Designing a small helical binder for a DUF4123 protein

The target is a DUF4123 domain-containing protein from Betaproteobacteria, and the sequence used here may be just one domain of it. The binding site spans a stretch of strands and loops and the helical surface next to them.

Target sequence: MTPEPLRRRLWQEAEGKHAFAILDGAQNPQLLDWLYAPQAPQFECLFAGELEPDMAEVAPYLVHLLPQTPFADQLLGANWSPNFGLLLTSGAELPRVWRHLRQHTMIYGPDLEPLYFRFYDPRVLRGFLPGCNPQQLQGFFGCVDFIFSEGADGGPAQAWSLAEGKLVREDLSA

Starting binder, a 74-residue minibinder: MSEEIKEAIEEFKELFEEFKELVKDDASEEEERILKNASIFLAILKFMTEEELKKYFDMIESYKKALRRLKKER

Predicted complex (target, then binder):
Amino acid sequence: MTPEPLRRRLWQEAEGKHAFAILDGAQNPQLLDWLYAPQAPQFECLFAGELEPDMAEVAPYLVHLLPQTPFADQLLGANWSPNFGLLLTSGAELPRVWRHLRQHTMIYGPDLEPLYFRFYDPRVLRGFLPGCNPQQLQGFFGCVDFIFSEGADGGPAQAWSLAEGKLVREDLSA
Amino acid sequence: MSEEIKEAIEEFKELFEEFKELVKDDASEEEERILKNASIFLAILKFMTEEELKKYFDMIESYKKALRRLKKER
Repeated sequence: MTPEPLRRRLWQEAEGKHAFAILDGAQNPQLLDWLYAPQAPQFECLFAGELEPDMAEVAPYLVHLLPQTPFADQLLGANWSPNFGLLLTSGAELPRVWRHLRQHTMIYGPDLEPLYFRFYDPRVLRGFLPGCNPQQLQGFFGCVDFIFSEGADGGPAQAWSLAEGKLVREDLSA
Repeated sequence: MSEEIKEAIEEFKELFEEFKELVKDDASEEEERILKNASIFLAILKFMTEEELKKYFDMIESYKKALRRLKKER
């Protein structure tokens, strides 16, 4: 279950905008069952191309969340797995947010050999964002306004944003 | 291995900064692509755990090799 202060801030920042989740299929084997159920939300896979079934089950998915819907309430409540992913807000629609976030799923070697970058893992994100310079922050956030993550080791959830090109981290206390 | 990885990252950073300065206003399309990708990778490496750094060691060595080659070719 996500902390109530996180859910409150998510919906507050999503007013007049859109809320999304990036959900890591590797963290919950039921994710695809939920995404393909009737009345499921809009979603897109962040990995490119046609995936083998085993890979599709462990891929990250961008999910458009609507307030006061059973899916969003259940996801943010009982269905939330530890390190499941990130929550986001943006004024942009799902297709633009999707195209933006896909740029971050791979890092490349000098001969264009790819490796997956798991930026959507909150354990990775907490180490990554504080080390970015302003240009890297602007490129990473792009059309995304806020990123929300669960806390480390029982600590508070966090809201991440940019103010005047600088990273802002806010601990979301109960 | 921790010390070996730290030395590799520091050497990678030094090679990157040297090559970036060498080509700054005259980089080819390939050189700009390599510098952009190397810059992103260095930012990622800076704050990864030791366990994650082990996964990237071969890519660190590949970047060092590529940057040495490109510098020599200029």

Every structure and every effect on binding described here is computed, not measured.

At the start, the binder's second helix puts F41 and I44 against target I107, with I44 also reaching target F117 and F128. Its third helix lays Y56 and M59 on target L115, and S62, Y63 and A66 around target P110. Each candidate is made from the running best and compared with it.

The first candidate is I40->K, and predicted binding is stronger. In helix 2, the isoleucine only grazes target I107. The lysine lies against target I107, F117 and F128 and hydrogen bonds to the backbone of M106, so its long carbon stem and polar tip both seem useful. The binder also shifts, bringing its I34 onto target P110 and its N37 into a hydrogen bond with the backbone of target Y108. This becomes the running best.

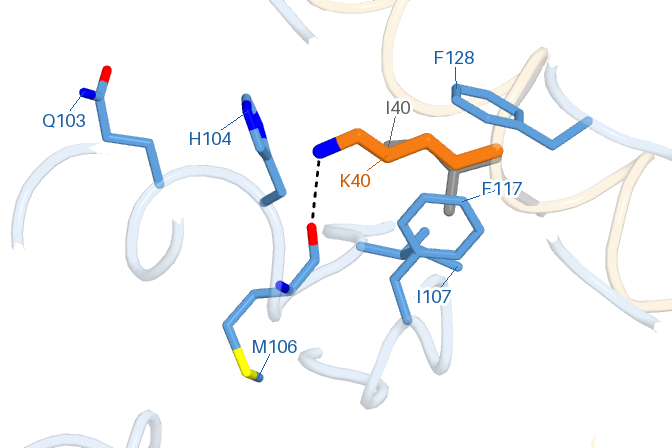
I40->K near target M106, I107, F117 and F128, with the old binder laid onto the new pose; the old side chain is gray, the new one orange and target residues blue. The close-ups each come from a single predicted structure, whose polar contacts are dashed; the text follows the consensus of the predictions, so the two can differ.

With F47->E, predicted binding is much weaker. The helix 2 phenylalanine rests on target R123 and V124. Glutamate still touches both and forms a salt bridge with R123, but binder K40 loses its hydrogen bond. An exposed charge pair is probably poor compensation for a broad nonpolar ring.

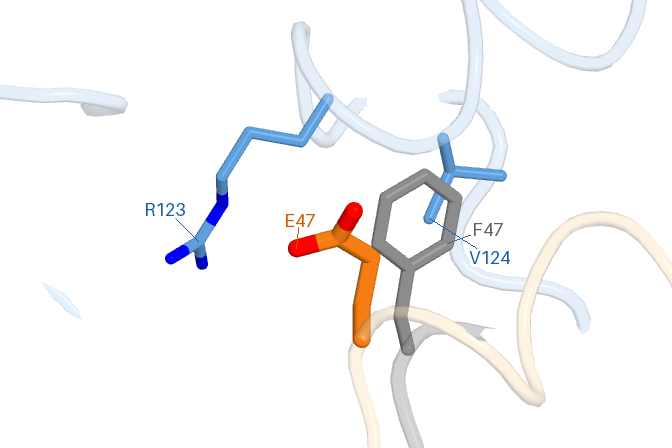
F47->E beside target R123 and V124.

F47->L scores far below the running best. Leucine is still nonpolar, but it settles on target G127 and F128 instead of R123 and V124. The pose moves, and binder I34 and N37 lose their holds on target P110 and Y108. Position 47 appears to depend on shape as well as hydrophobicity.

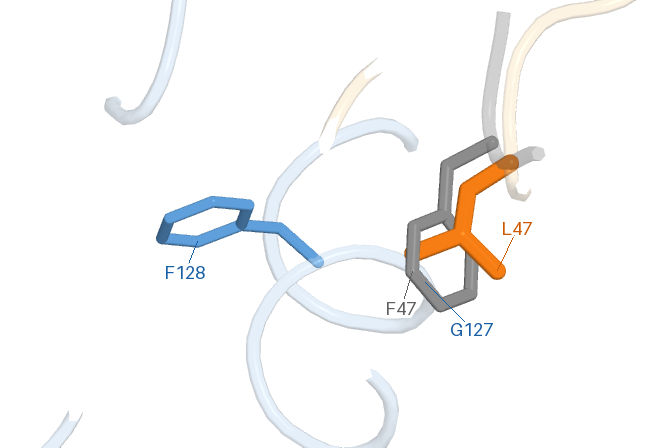
F47->L beside target G127 and F128, with the old binder laid onto the new pose.

M59->N is predicted to diminish binding. From helix 3, methionine stretches across target G109, E113 and L115, whereas asparagine only brushes E113. The shorter, polar side chain likely leaves that surface uncovered.

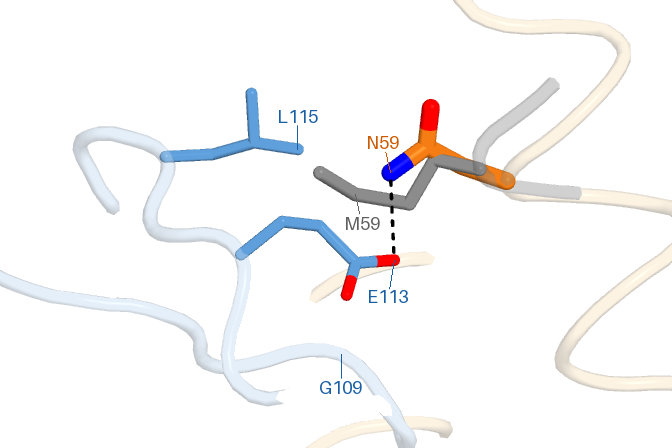
M59->N with target G109, E113 and L115.

The combination K40->L + I44->M + F47->R + M59->I sharply reduces predicted binding. Leucine cannot make the lysine's hydrogen bond, and arginine would bring a positive charge near target R123. No reliable binding arrangement emerges, however, so these remain guesses.

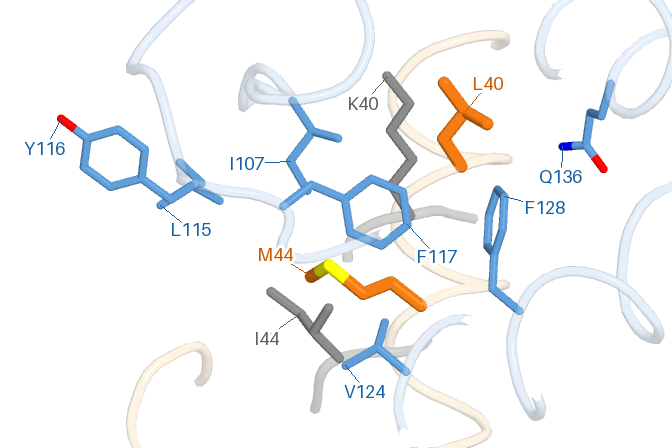
K40->L + I44->M with target residues including I107, F117, V124 and F128.

S39->L is predicted to boost binding greatly. The small serine in helix 2 hardly reaches target F128 and Q136. Leucine nestles against target F128, G131 and C132, plausibly burying nonpolar surface that serine leaves open. Binder E32 also picks up a hydrogen bond to target Q136. The running best now carries L39 and K40.

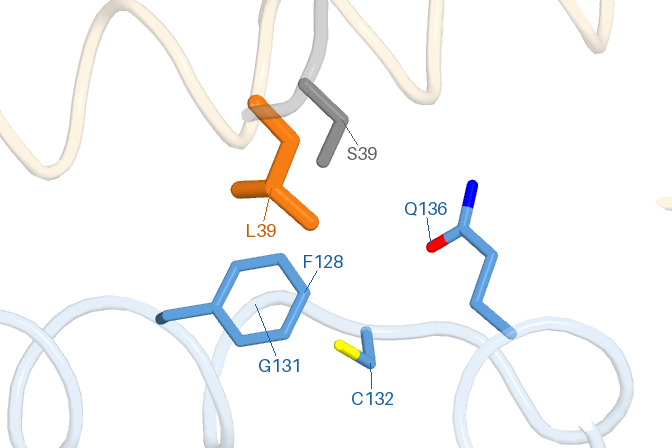
S39->L with target F128, G131, C132 and Q136.

For E32->Y, predicted binding is far weaker. The glutamate's hydrogen bond to target Q136 disappears, and tyrosine finds no lasting partner. The binder shifts, breaking hydrogen bonds from its K20 and N37 to the target backbone at G131 and Y108. The damage may owe more to this movement than to the glutamate's own bond.

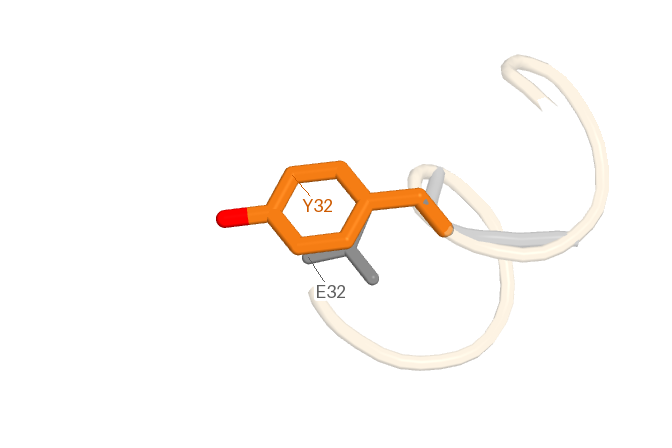
E32->Y, with the old binder laid onto the new pose.

L39->K scores far below the running best. Lysine gives up the leucine's seat on target F128, G131 and C132 without settling anywhere else, and the pose shifts. Although lysine suits neighboring position 40, its charge probably has no comparable partner in this nonpolar patch.

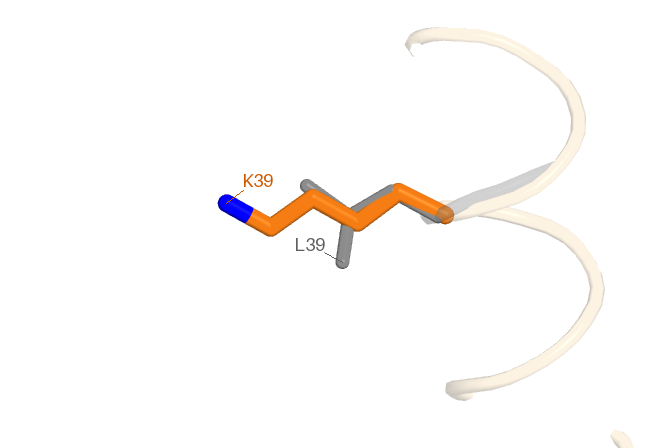
L39->K, with the old binder overlaid on the new pose.

Predicted binding is greatly reduced by Y56->L. Both side chains touch target L115 from helix 3, but binder M59 loses its contact with L115 while binder I44 gains one. The aromatic ring may help organize this area, though the contacts do not explain so large a drop.

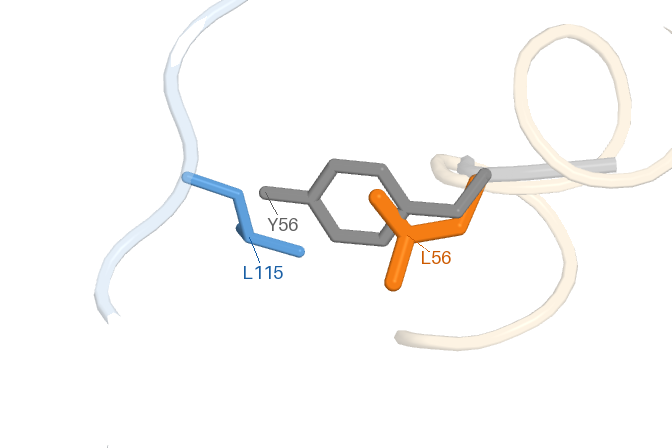
Y56->L beside target L115.

With E32->D + L39->M + A43->M + Y56->F, predicted binding is much weaker. The binder can no longer be placed with confidence. In the running best, its L39 and A43 both lie on target F128, so methionines there might crowd each other, but no single mutation can be blamed.

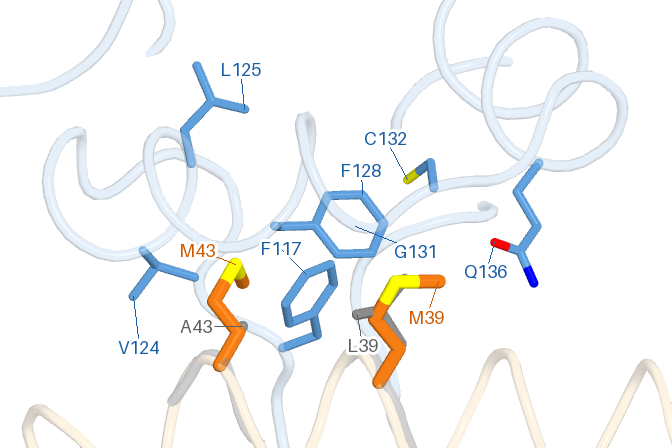
A43->M + L39->M near target V124, F128 and C132, with the variant laid onto the earlier pose.

Y63->Q is predicted to diminish binding severely. The helix 3 tyrosine covers target G109 and P110 and hydrogen bonds to the backbone of Y108. With glutamine, the pose is too uncertain to read. Glycine and proline offer a good resting place for a flat ring, and losing that ring is a likely cause.

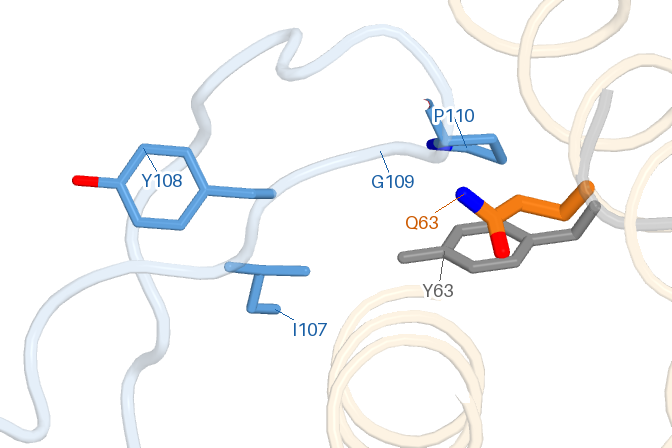
Y63->Q near target Y108, G109 and P110, with the variant laid onto the earlier pose.

The candidate E32->P + N37->Q + I44->T + F47->A scores far below the running best. Binder positions 32, 44 and 47 all lose steady contact, and Q37 merely skims target L32, whereas N37 bonds to the backbone of target Y108. The pose shifts too. Smaller side chains and a helix-disrupting proline could each contribute.

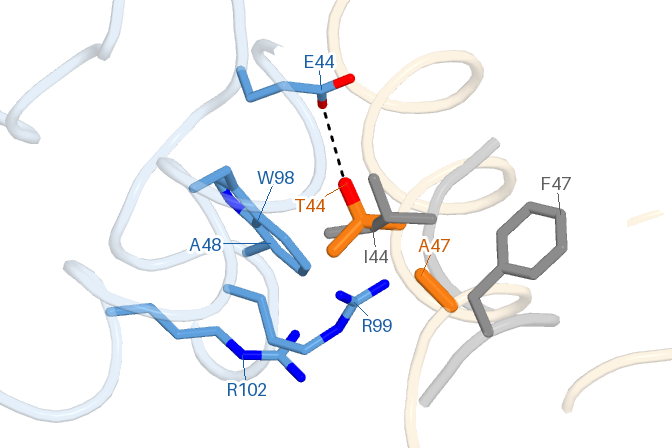
I44->T + F47->A near target W98, R99 and R102, with the old binder laid onto the new pose.

E32->D + L35->I + A43->R + I44->F also makes predicted binding far weaker. The binder adopts a different pose, with its F44 on target L32 and Y36, away from the isoleucine's partners I107, F117 and V124. The other new residues make no lasting contact. The original site may lack room for so much bulk at binder positions 43 and 44.

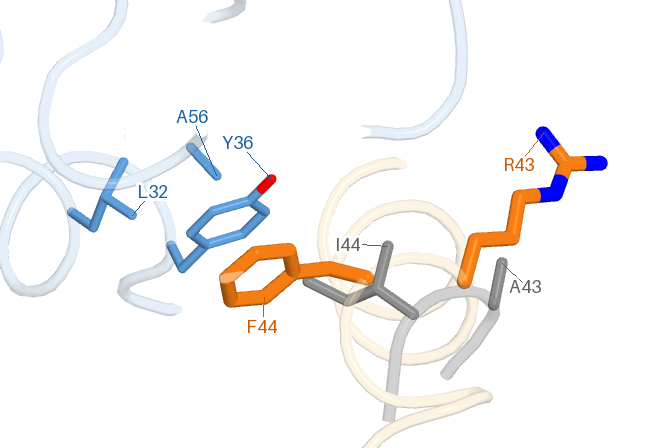
I44->F + A43->R near target L32, Y36 and A56, with the old binder laid onto the new pose.

K36->F leaves predicted binding essentially unchanged. The helix 2 lysine only grazes target Q136, while phenylalanine presses on both F128 and Q136. Binder E32 loses its hydrogen bond to Q136, which may cancel the gain. The running best stays as it is.

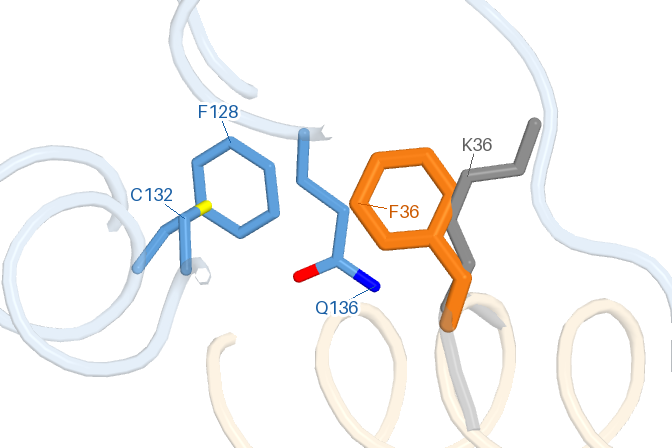
K36->F with target F128, C132 and Q136.

For I34->W + K36->S + S62->F + Y63->M, predicted binding is greatly reduced. Binder W34 loses the isoleucine's contact with target P110, and S36 only skims target Q136. In helix 3, F62 covers target G109 and P110, but M63 just brushes target I107 and Y108 and lacks the tyrosine's hydrogen bond. Binder M59 also comes off target E113 and L115. Losing the ring at 63 may again matter, though the four effects cannot be separated.

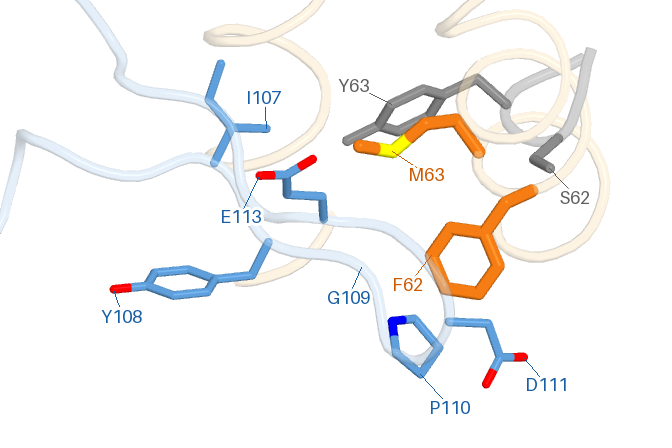
Y63->M + S62->F with target I107, Y108, G109 and P110.

With K36->F + I44->N + E61->Q + Y63->F, predicted binding is improved. Binder F36 again meets target F128 and Q136. Binder N44 keeps the isoleucine's contacts with target I107 and F117, gives up V124, and adds hydrogen bonds to the backbone of Y116 and R118. Its amide can both donate and accept, which suits exposed backbone. Binder position 61 has no steady contact before or after, and F63 stays on target G109 and P110 without the tyrosine's hydrogen bond. Since K36->F alone changes little, N44 is a tempting explanation, but no candidate isolates it. All four mutations are kept.

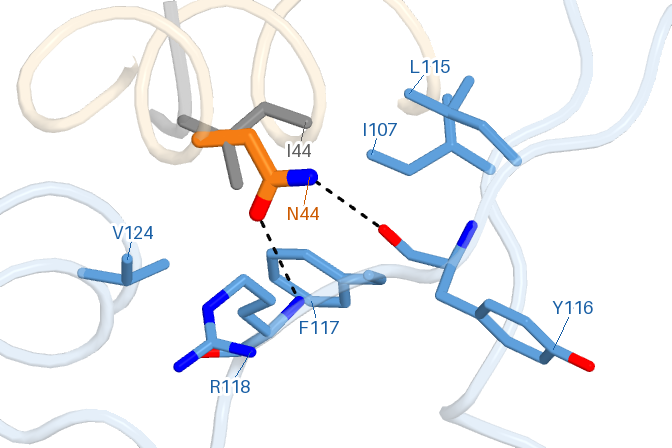
I44->N with target I107, Y116, F117 and R118.

The best design overall carries K36->F + S39->L + I40->K + I44->N + E61->Q + Y63->F. Its predicted binding is far stronger than the starting binder's, and its interface is modelled with confidence.

Final sequence: MSEEIKEAIEEFKELFEEFKELVKDDASEEEERILFNALKFLANLKFMTEEELKKYFDMIQSFKKALRRLKKER

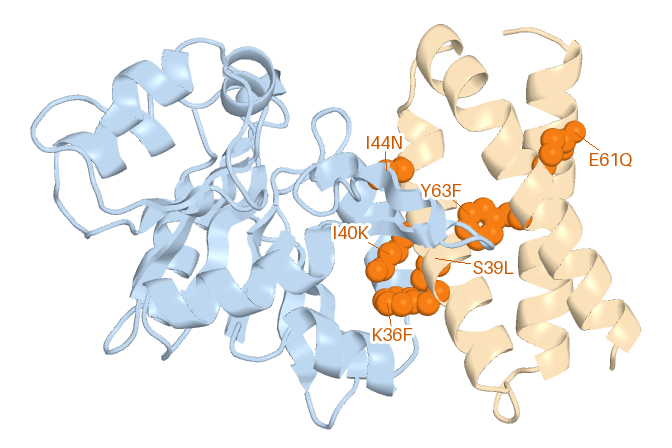
The whole final complex, with the target pale blue, the binder pale orange and the side chains that differ from the start as orange spheres.

Against this target, the predictions favor nonpolar packing combined with hydrogen bonds to the target backbone. On binder helix 2, that means leucine at 39 against target F128, G131 and C132, lysine at 40 reaching the backbone of target M106, and phenylalanine at 47 on target R123 and V124. Asparagines at 37 and 44 add backbone bonds, although N44 is supported only as part of a combination. On helix 3, the predictions favor tyrosine at 56 and a long nonpolar methionine at 59 over target L115, with an aromatic ring at 63 on target G109 and P110. They argue against lysine at 39, tyrosine at 32, a short polar residue at 59, and giving up the rings at 47, 56 or 63, even for a salt bridge at 47. Bulk at 43 also looks risky, but that evidence comes only from combined mutations.